# Fitting a helical minibinder to an aphid DUF4806 protein

The target is a DUF4806 domain-containing protein from Aphidinae, and the binder is an 84-residue minibinder. All structures and effects on binding described here come from computation, and none has been measured.

Target sequence: MAQRMEIIESRLENIPSYDISNFNNNDSSLIDRDFNISLDNLIDLEIFEEKISGSKEFRTQLVNKLSYIGGKHVKAMVKRVMGKLFKDELLKDFSYTGKKGKKKFCSLGCTSVIFDAVKKQNKFQNSSQNEMEEIIKYVLAQAPFNLKRISDKNFSA

Starting design: GGKKKKKSKKEKLIEKLEEQMETFFEALIKYIYNLQRSLNEIKKSGENNEKLIKKLIIEIEFAKRFAKRSLKKFKEAIEFVEKL

Modelled complex:
Amino acid sequence: MAQRMEIIESRLENIPSYDISNFNNNDSSLIDRDFNISLDNLIDLEIFEEKISGSKEFRTQLVNKLSYIGGKHVKAMVKRVMGKLFKDELLKDFSYTGKKGKKKFCSLGCTSVIFDAVKKQNKFQNSSQNEMEEIIKYVLAQAPFNLKRISDKNFSA
Amino acid sequence: GGKKKKKSKKEKLIEKLEEQMETFFEALIKYIYNLQRSLNEIKKSGENNEKLIKKLIIEIEFAKRFAKRSLKKFKEAIEFVEKL
């Protein structure tokens, strides 16, 4: 039993380590310039979450890049930001508070990033968190329906 | 500890956690190895792909951090069950 864990630790140790401290200081390319972030699975999401919590530079650049998306009003901006970050295949497994066996969206670092990105817009700096939360709930609720429409087309024969 | 035939509910839960751990890390380590292979292929190609190389290096490093954190969580879960 302890042998299994030691084998896993050894395999992780054999993976080369890289010094990334200079990347944050010398290069703003931590975020893909075409915003190709579209997360579609839990492993990619968890690694992305690790970057948010483990690098203030990454988080700051992410907030700045998402803030550039902008929008006519808060609802439009939140929907656009959510669409850039996540695919419906991932979102379908979430609810905002994690009810009925779904994963909890509100505890993600991405959630606080979204709030900060919206509030970085001068015209939205006083937006209520409740307003943004209701929009996120709406987007999460739509994900299964978006996928079902595609599936129903495939099964209509 | 050294009791045969006496798999308690606790021991069965620990075995399940260890099986989940092995399945999880087999997938995650394979994912990291595939990133390293892509990195090595790009370096060998001689193409000027500095941004892609940096992106892959960052992804590998944070995938390793996630793997280390996940292993710590599995250890804590097994230890918690052992206390029950």
């Amino acid at each position: 039993m302890a042998q299994r864990m030691e084998i896993i630790e050894s395999r992780l140790e054999n993976i080369p380590s890289y010094d990334i401290s200079n990347f944050n200081n010398n290069d703003s390319s931590l975020i893909d310039r075409d915003f190709n972030i579209s997360l579609d699975n839990l492993i990619d999401l968890e690694i992305f979450e690790e970057k948010i919590s483990g690098s203030k530079e990454f988080r700051t650049q992410l907030v700045n890049k998402l803030s550039y998306i902008g929008g006519k009003h808060v609802k439009a901006m939140v929907k656009r930001v959510m669409g850039k970050l996540f695919k419906d295949e991932l979102l379908k497994d979430f609810s905002y508070t994690g009810k009925k066996g779904k994963k909890k969206f509100c505890s993600l670092g991405c959630t606080s990033v979204i709030f900060d990105a919206v509030k970085k817009q001068n015209k939205f700096q006083n937006s209520s968190q409740n307003e943004m939360e209701e929009i996120i709930k709406y987007v999460l609720a739509q994900a299964p329906f978006n996928l079902k429409r595609i599936s129903d087309k495939n099964f209509s024969a | 500890g050294g009791k045969k035939k006496k798999k308690s509910k606790k021991e069965k839960l620990i075995e399940k956690l260890e099986e989940q751990m092995e399945t999880f890390f087999e997938a995650l380590i394979k994912y990291i190895y595939n990133l390293q292979r892509s990195l090595n292929e790009i370096k060998k190609s001689g193409e000027n792909n500095e941004k892609l190389i940096k992106k892959l290096i960052i992804e590998i490093e944070f995938a390793k951090r996630f793997a280390k954190r996940s292993l710590k969580k599995f250890k804590e879960a097994i230890e918690f069950v052992e206390k029950l």

The binder lays two helices against the target. On the first, Met21, Phe25 and Ile29 follow the target's N-terminal helix past Met5, Ile8 and Leu12. On the second, Ile57, Ile58 and Glu61 meet the target's stretch from Tyr18 to Phe23, while Phe62, Ala63 and Phe66 face another target helix around Ile47. Further along, binder Leu71 returns to the target's N-terminal helix.

## Trial 1: I29F

Binder Ile29 rests against target Arg11 and Leu12. With phenylalanine here, computed binding goes up, and the mutation is kept. The ring holds both neighbours and also reaches target Ile8 and Ile15. Covering more of this hydrophobic stripe probably outweighs losses elsewhere, including a hydrogen bond from binder Lys64 to the backbone of target Pro16.

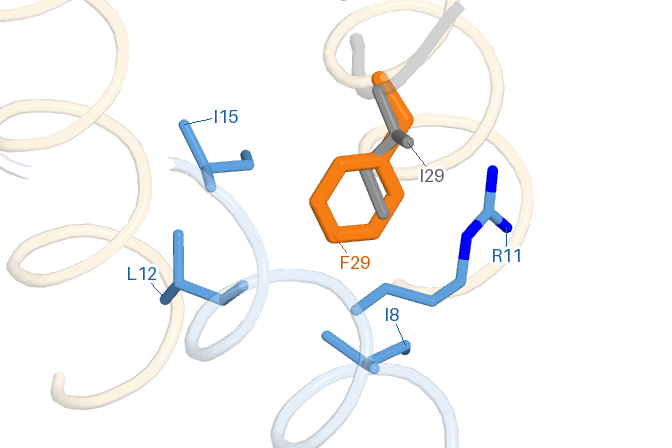
I29F, with the old side chain in gray, the new one in orange, and target Ile8, Arg11, Leu12 and Ile15 in blue. These views use one predicted model apiece and draw its polar contacts as dashes; the text counts only contacts that most of the models share.

## Trial 2: A27T/K68E

Binder Ala27 only grazes target Ile43, and Lys68 lies against target Leu12. The pair is predicted to be helpful, and both mutations carry forward. Thr27 settles onto Ile43, while Glu68 keeps the Leu12 contact. Threonine's extra bulk may fill a small gap, though this trial cannot separate the two changes.

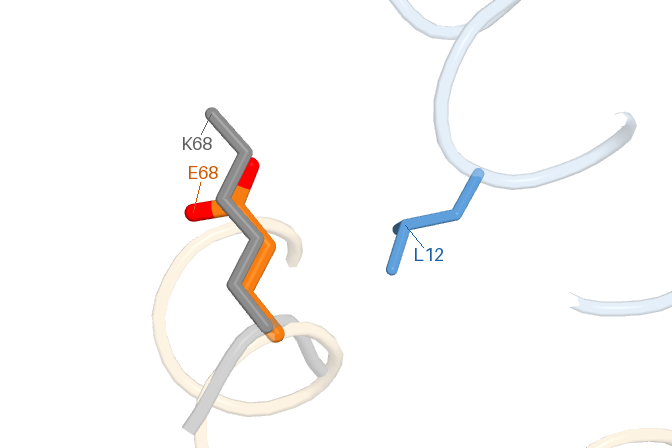
K68E beside target Leu12.

## Trial 3: A63S/A67M

Both alanines sit on the binder's second helix, Ala63 against target Ile47 and Ala67 against target Leu12. The variant is less likely to bind, by the model, and is dropped. Ser63 hardly reaches Ile47, and Met67 finds no partner beyond Leu12. A hydroxyl may suit the hydrophobic contact poorly, or methionine may crowd a space that alanine already fills.

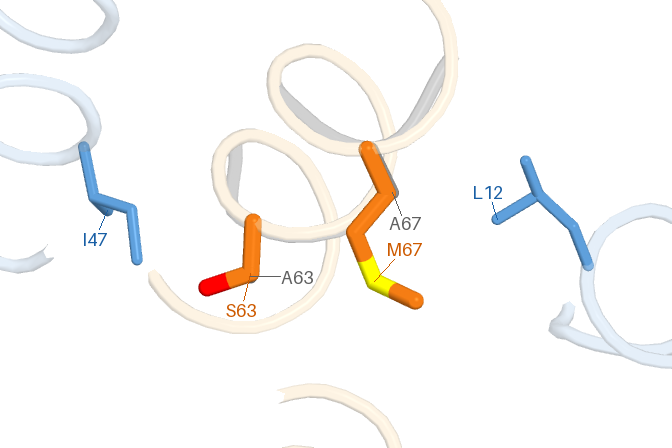
A63S and A67M with target Leu12 and Ile47.

## Trial 4: L28F

Binder Leu28 makes glancing contact with target Ile43 and Ile47. Computed binding goes down with phenylalanine, so leucine stays. The ring lies against target Leu12 and Ile15 instead, and binder Glu68 loses Leu12. Binder Phe29 already covers that patch, so a second ring may disturb the packing there.

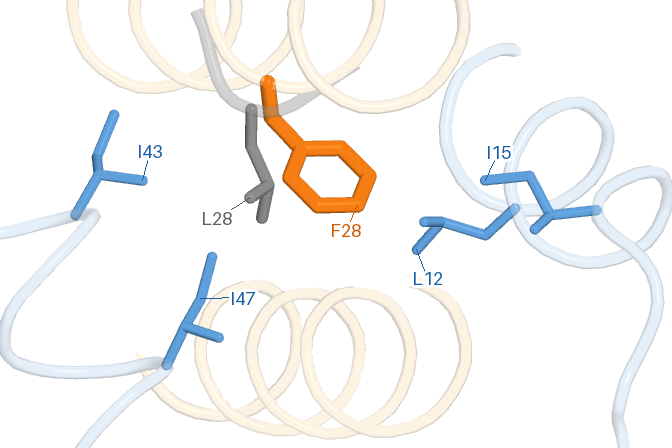
L28F among target Leu12, Ile15, Ile43 and Ile47.

## Trial 5: L71H

Binder Leu71 sits against target Met5, Ile8 and Glu9. Histidine is predicted to be harmless, but brings no clear gain and is not adopted. It keeps those contacts, adds target Leu12 and hydrogen-bonds to the Met5 backbone. Binder Ala67 and Glu68 meanwhile lose Leu12, which may cancel the benefit.

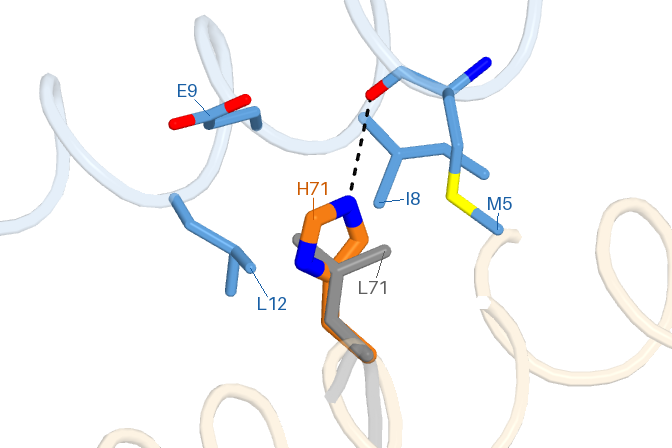
L71H with target Met5, Ile8, Glu9 and Leu12.

## Trial 6: I58Q

Binder Ile58 leans on the ring of target Phe23. Glutamine is predicted to be very harmful and is discarded. The model cannot place this binder reliably, so there are no new contacts to trust. Perhaps this design depends on the hydrophobic contact to hold that end of the interface.

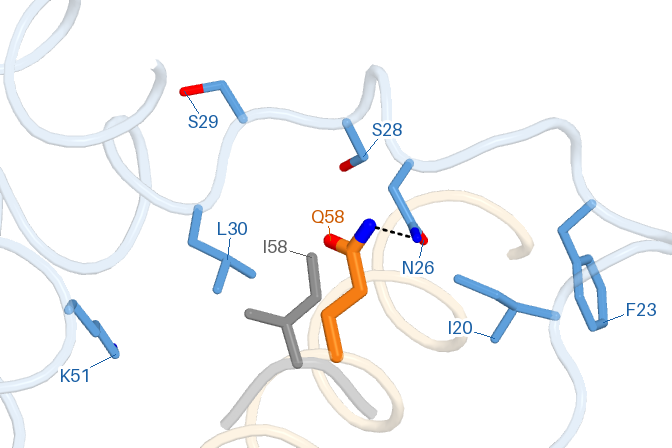
I58Q with nearby target residues, including Ile20, Phe23, Leu30 and Lys51.

## Trial 7: A63T

Binder Ala63 contacts target Ile47. With threonine, computed binding is about level with the best design so far, which keeps its alanine. Thr63 holds on to Ile47, possibly through the methyl group that serine lacks. Nearby, binder Phe24 takes over from Thr27 against target Ile43.

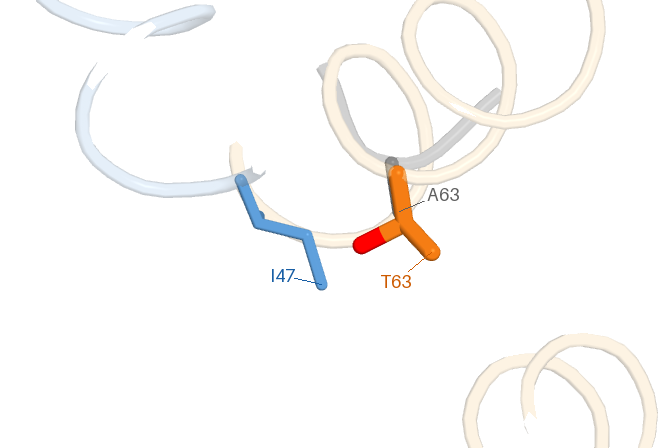
A63T beside target Ile47.

## Trial 8: L13K/E68K

Binder Leu13 has no lasting contact with the target, and Glu68, here returned to lysine, touches target Leu12. The pair is predicted to be harmless and is not carried forward. Lys13 stays clear of the target, and Lys68 still meets Leu12. The charge at position 68 seems to matter little, which points indirectly to Thr27 as the useful change in trial 2.

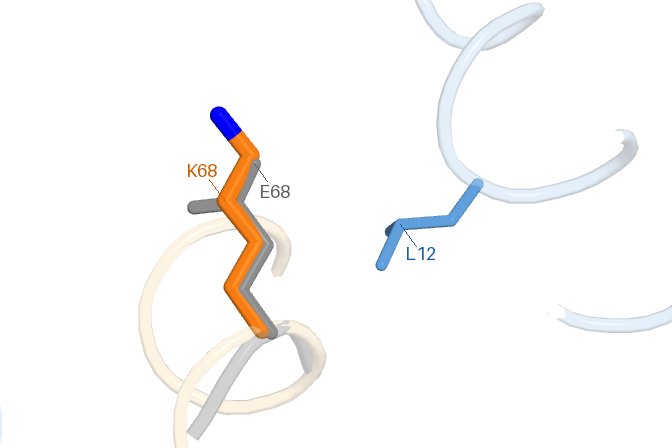
E68K beside target Leu12.

## Trial 9: F66A

Binder Phe66 spreads across target Glu46, Ile47 and Glu50. Cutting it back to alanine makes the design more likely to bind, by the model, and this becomes the best design so far. Ala66 still touches Glu46 and Ile47, and binder Phe24 now reaches target Leu42, Ile43 and Glu46. The large ring may have acted as a wedge, holding this target helix away from the binder's first helix.

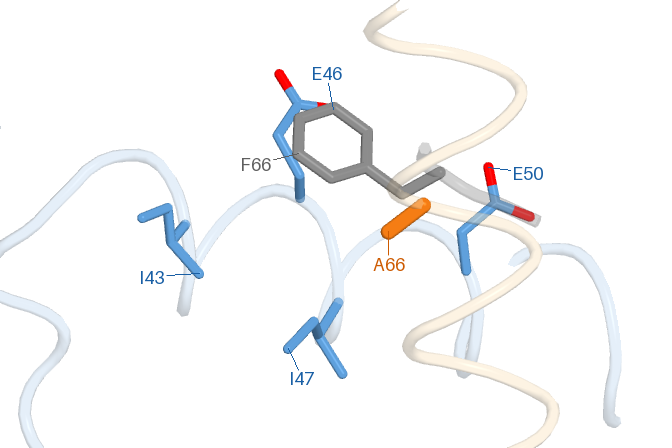
F66A facing target Ile43, Glu46, Ile47 and Glu50.

## Trial 10: M21Q/I58F/K64W/K73N

Binder Met21 covers target Met5 and Ile8, and Ile58 meets target Phe23 and Asp27. Binder Lys64 lies along target Leu12 and Ile15, hydrogen-bonding to the Ile15 backbone and to Ser17, while binder Lys73 forms a salt bridge with target Glu46. Computed binding goes down sharply, and the set is rejected.

Gln21 and Asn73 make no stable contact, and Trp64 merely brushes Leu12. Phe58 keeps Phe23 and extends to target Leu30, Lys51, Ser55 and Phe58. Losing hydrophobic packing, hydrogen bonds and a salt bridge together could well explain the fall, but no single mutation can be blamed.

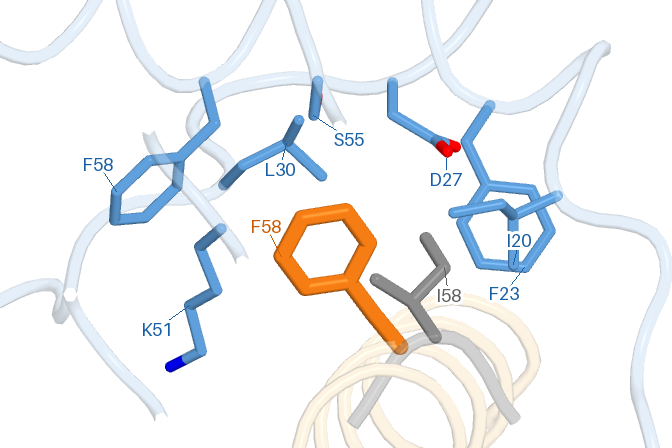
I58F among target residues including Phe23, Leu30, Lys51, Ser55 and Phe58.

## Trial 11: F29L/K55R/I57L/F62L

Binder Phe29 spans the target stripe from Ile8 to Ile15, and Lys55 has no regular partner. Binder Ile57 touches target Tyr18 and Phe23, and Phe62 sits among target Ile20, Glu50, Lys51 and Gly54. The combination is predicted to be harmful and is set aside.

Each new leucine covers less of the target: Leu29 keeps only Arg11, Leu57 loses Phe23, and Leu62 loses Gly54. Arg55 just skims target Ser29. Thinner packing is the likely cause, consistent with the value of Phe29 in trial 1.

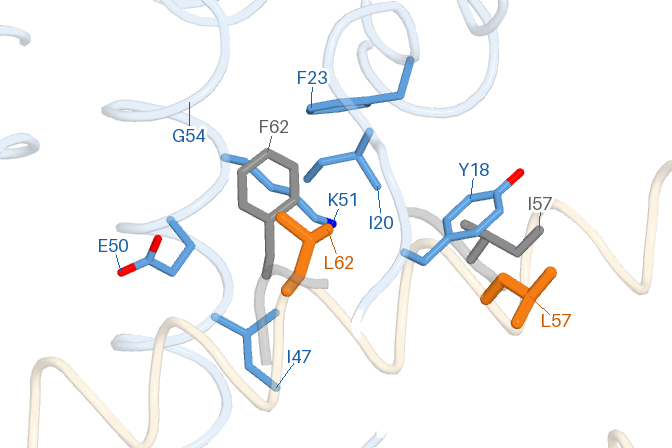
F62L and I57L with target residues including Tyr18, Ile20, Phe23, Lys51 and Gly54.

## Trial 12: E19L/L28F/Y31K/I57Q

Binder Glu19 scarcely reaches target Arg4, Leu28 now rests on target Ile43, Tyr31 on target Ile47, and Ile57 on target Tyr18 and Phe23. Computed binding goes up, and all four mutations are kept.

Phe28 lies across target Ile43, Glu46 and Ile47, while Lys31 runs along both isoleucines and forms a salt bridge with target Asp44. Gln57 retains Tyr18, and Leu19 is off the interface. The same Phe28 faced target Leu12 in trial 4, so removing the binder's Phe66 ring may have opened a better site for it. The accompanying mutations could equally account for the gain.

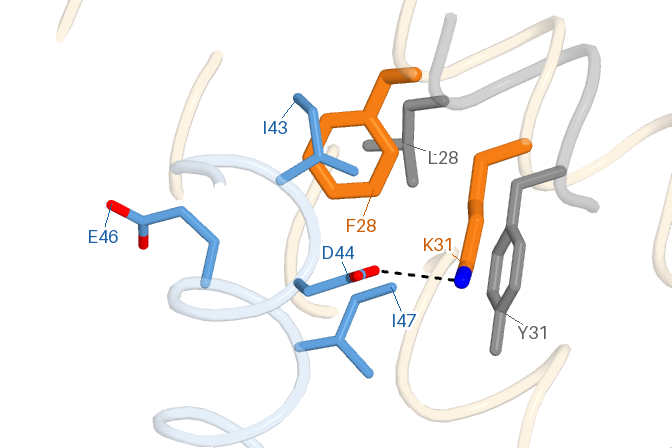
L28F and Y31K with target Ile43, Asp44, Glu46 and Ile47.

## Trial 13: L71E

In the best design so far, binder Leu71 contacts target Ile8 and Glu9. The glutamate variant is far less likely to bind, by the model, and is dropped. The binder shifts, leaving Glu71 against target Met1 and pulling binder Met21 off target Met5 and Ile8. Since histidine was tolerated, the trouble is probably a negative charge beside Glu9 and the hydrophobic Ile8, more than polarity itself.

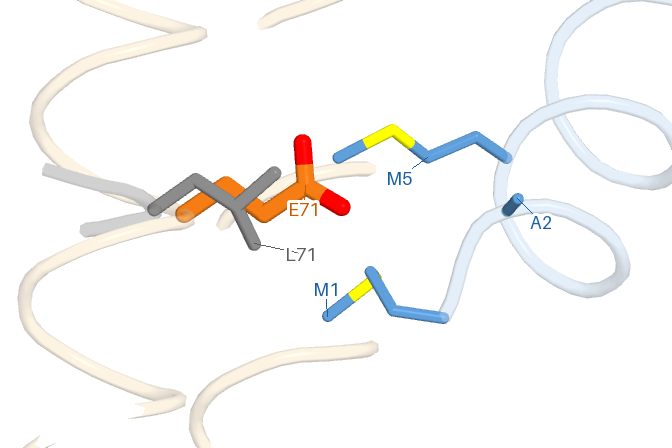
L71E with target Met1, Ala2 and Met5.

## Trial 14: F24T/I58Q

Binder Phe24 touches target Leu42 and Ile43, and Ile58 touches target Ile20 and Phe23. Computed binding is essentially unchanged, and neither mutation is taken up. Thr24 keeps Ile43, and Gln58 keeps both of isoleucine's partners.

Position 58 therefore does not always need a hydrophobic residue, despite trial 6. The contacts gained since then around target Ile43 may steady the binder enough to accept glutamine, although a contribution from F24T cannot be excluded.

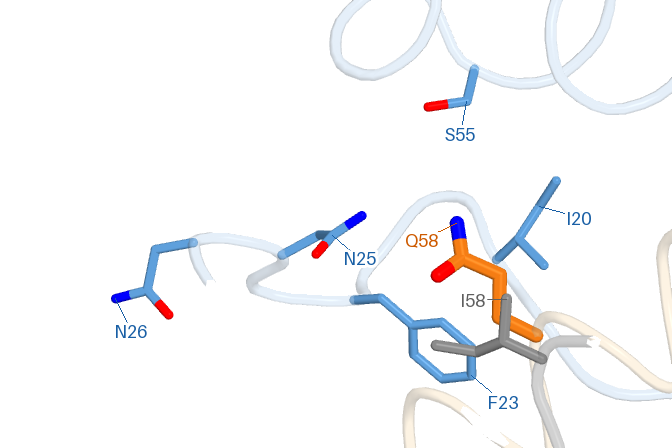
I58Q with target Ile20, Phe23, Asn25, Asn26 and Ser55.

## Trial 15: E22V/Q57E/I58V/R65F

Binder Glu22 forms a salt bridge with target Arg4. On the binder's second helix, Gln57 meets target Tyr18, Ile58 meets target Ile20 and Phe23, and Arg65 meets target Ile20 and Glu50. Together the mutations are predicted to be severely harmful, and none is retained.

The binder changes position. Val22 cannot make the salt bridge, Val58 leaves Phe23, and Phe65 moves to target Ile37, Phe48 and Lys51, though Glu57 stays on Tyr18. Binder Phe28 trades target Ile43 and Ile47 for Leu12 and Ile15, its partners in trial 4. Removing charges that complemented the target at two distant sites may have let the helices slip, but the individual effects are unresolved.

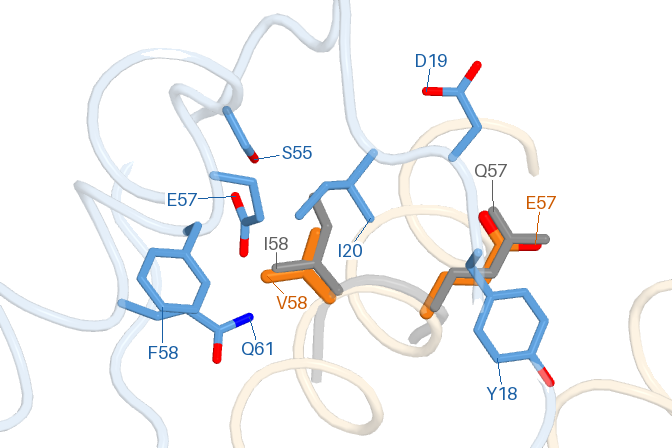
I58V and Q57E with target residues including Tyr18, Ile20, Glu57, Phe58 and Gln61.

## Trial 16: E18L

Binder Glu18 touches target Met1 and forms a salt bridge with target Arg4. Leucine is predicted to be harmless, and the best design so far stands. Leu18 lies against both residues, while binder Glu15 picks up a salt bridge to Arg4, which plausibly compensates for the lost one.

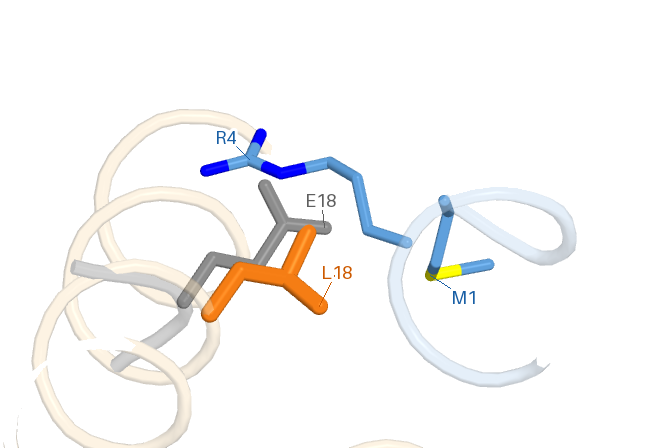
E18L beside target Met1 and Arg4.

## The final design

The best design overall comes from trial 12 and carries E19L/A27T/L28F/I29F/Y31K/I57Q/F66A/K68E. By the model, it is far more likely to bind than the starting design, and its interface is predicted with confidence.

Final sequence: GGKKKKKSKKEKLIEKLELQMETFFETFFKKIYNLQRSLNEIKKSGENNEKLIKKLQIEIEFAKRAAERSLKKFKEAIEFVEKL

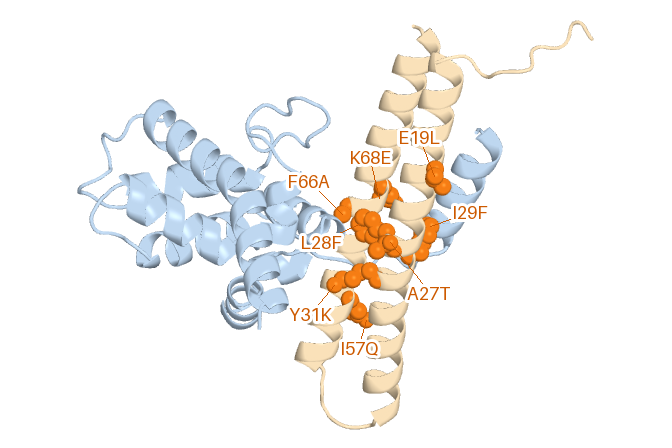
The final complex, with the target in pale blue, the binder in pale orange, and side chains that differ from the start as orange spheres.

## What this target wants

The predictions favor broad hydrophobic cover of the target's Met5, Ile8, Leu12 and Ile15. Phenylalanine at binder position 29 has the clearest support, with Met21 and Leu71 completing the patch. Position 71 accepts histidine, but glutamate is best avoided.

Against the target helix bearing Ile43 and Ile47, they favor alanine at binder position 66 and a small residue, alanine or threonine, at 63. Binder Thr27, Phe28 and Lys31 fill out this face, the lysine pairing with target Asp44, though each arrived with other mutations. Phe28 was unfavorable on its own while Phe66 was present, so a large ring here seems to need room.

Near target Ile20 and Phe23, the safest modelled choices are binder Ile58 and Phe62, with glutamine at 58 tolerated in only one of two settings. The favored design also keeps Lys64 hydrogen-bonded to the target loop, acidic residues facing target Arg4, and basic ones facing target Glu46 and Glu50. Variants that stripped several of these polar contacts while also changing position 58 had much weaker predicted binding.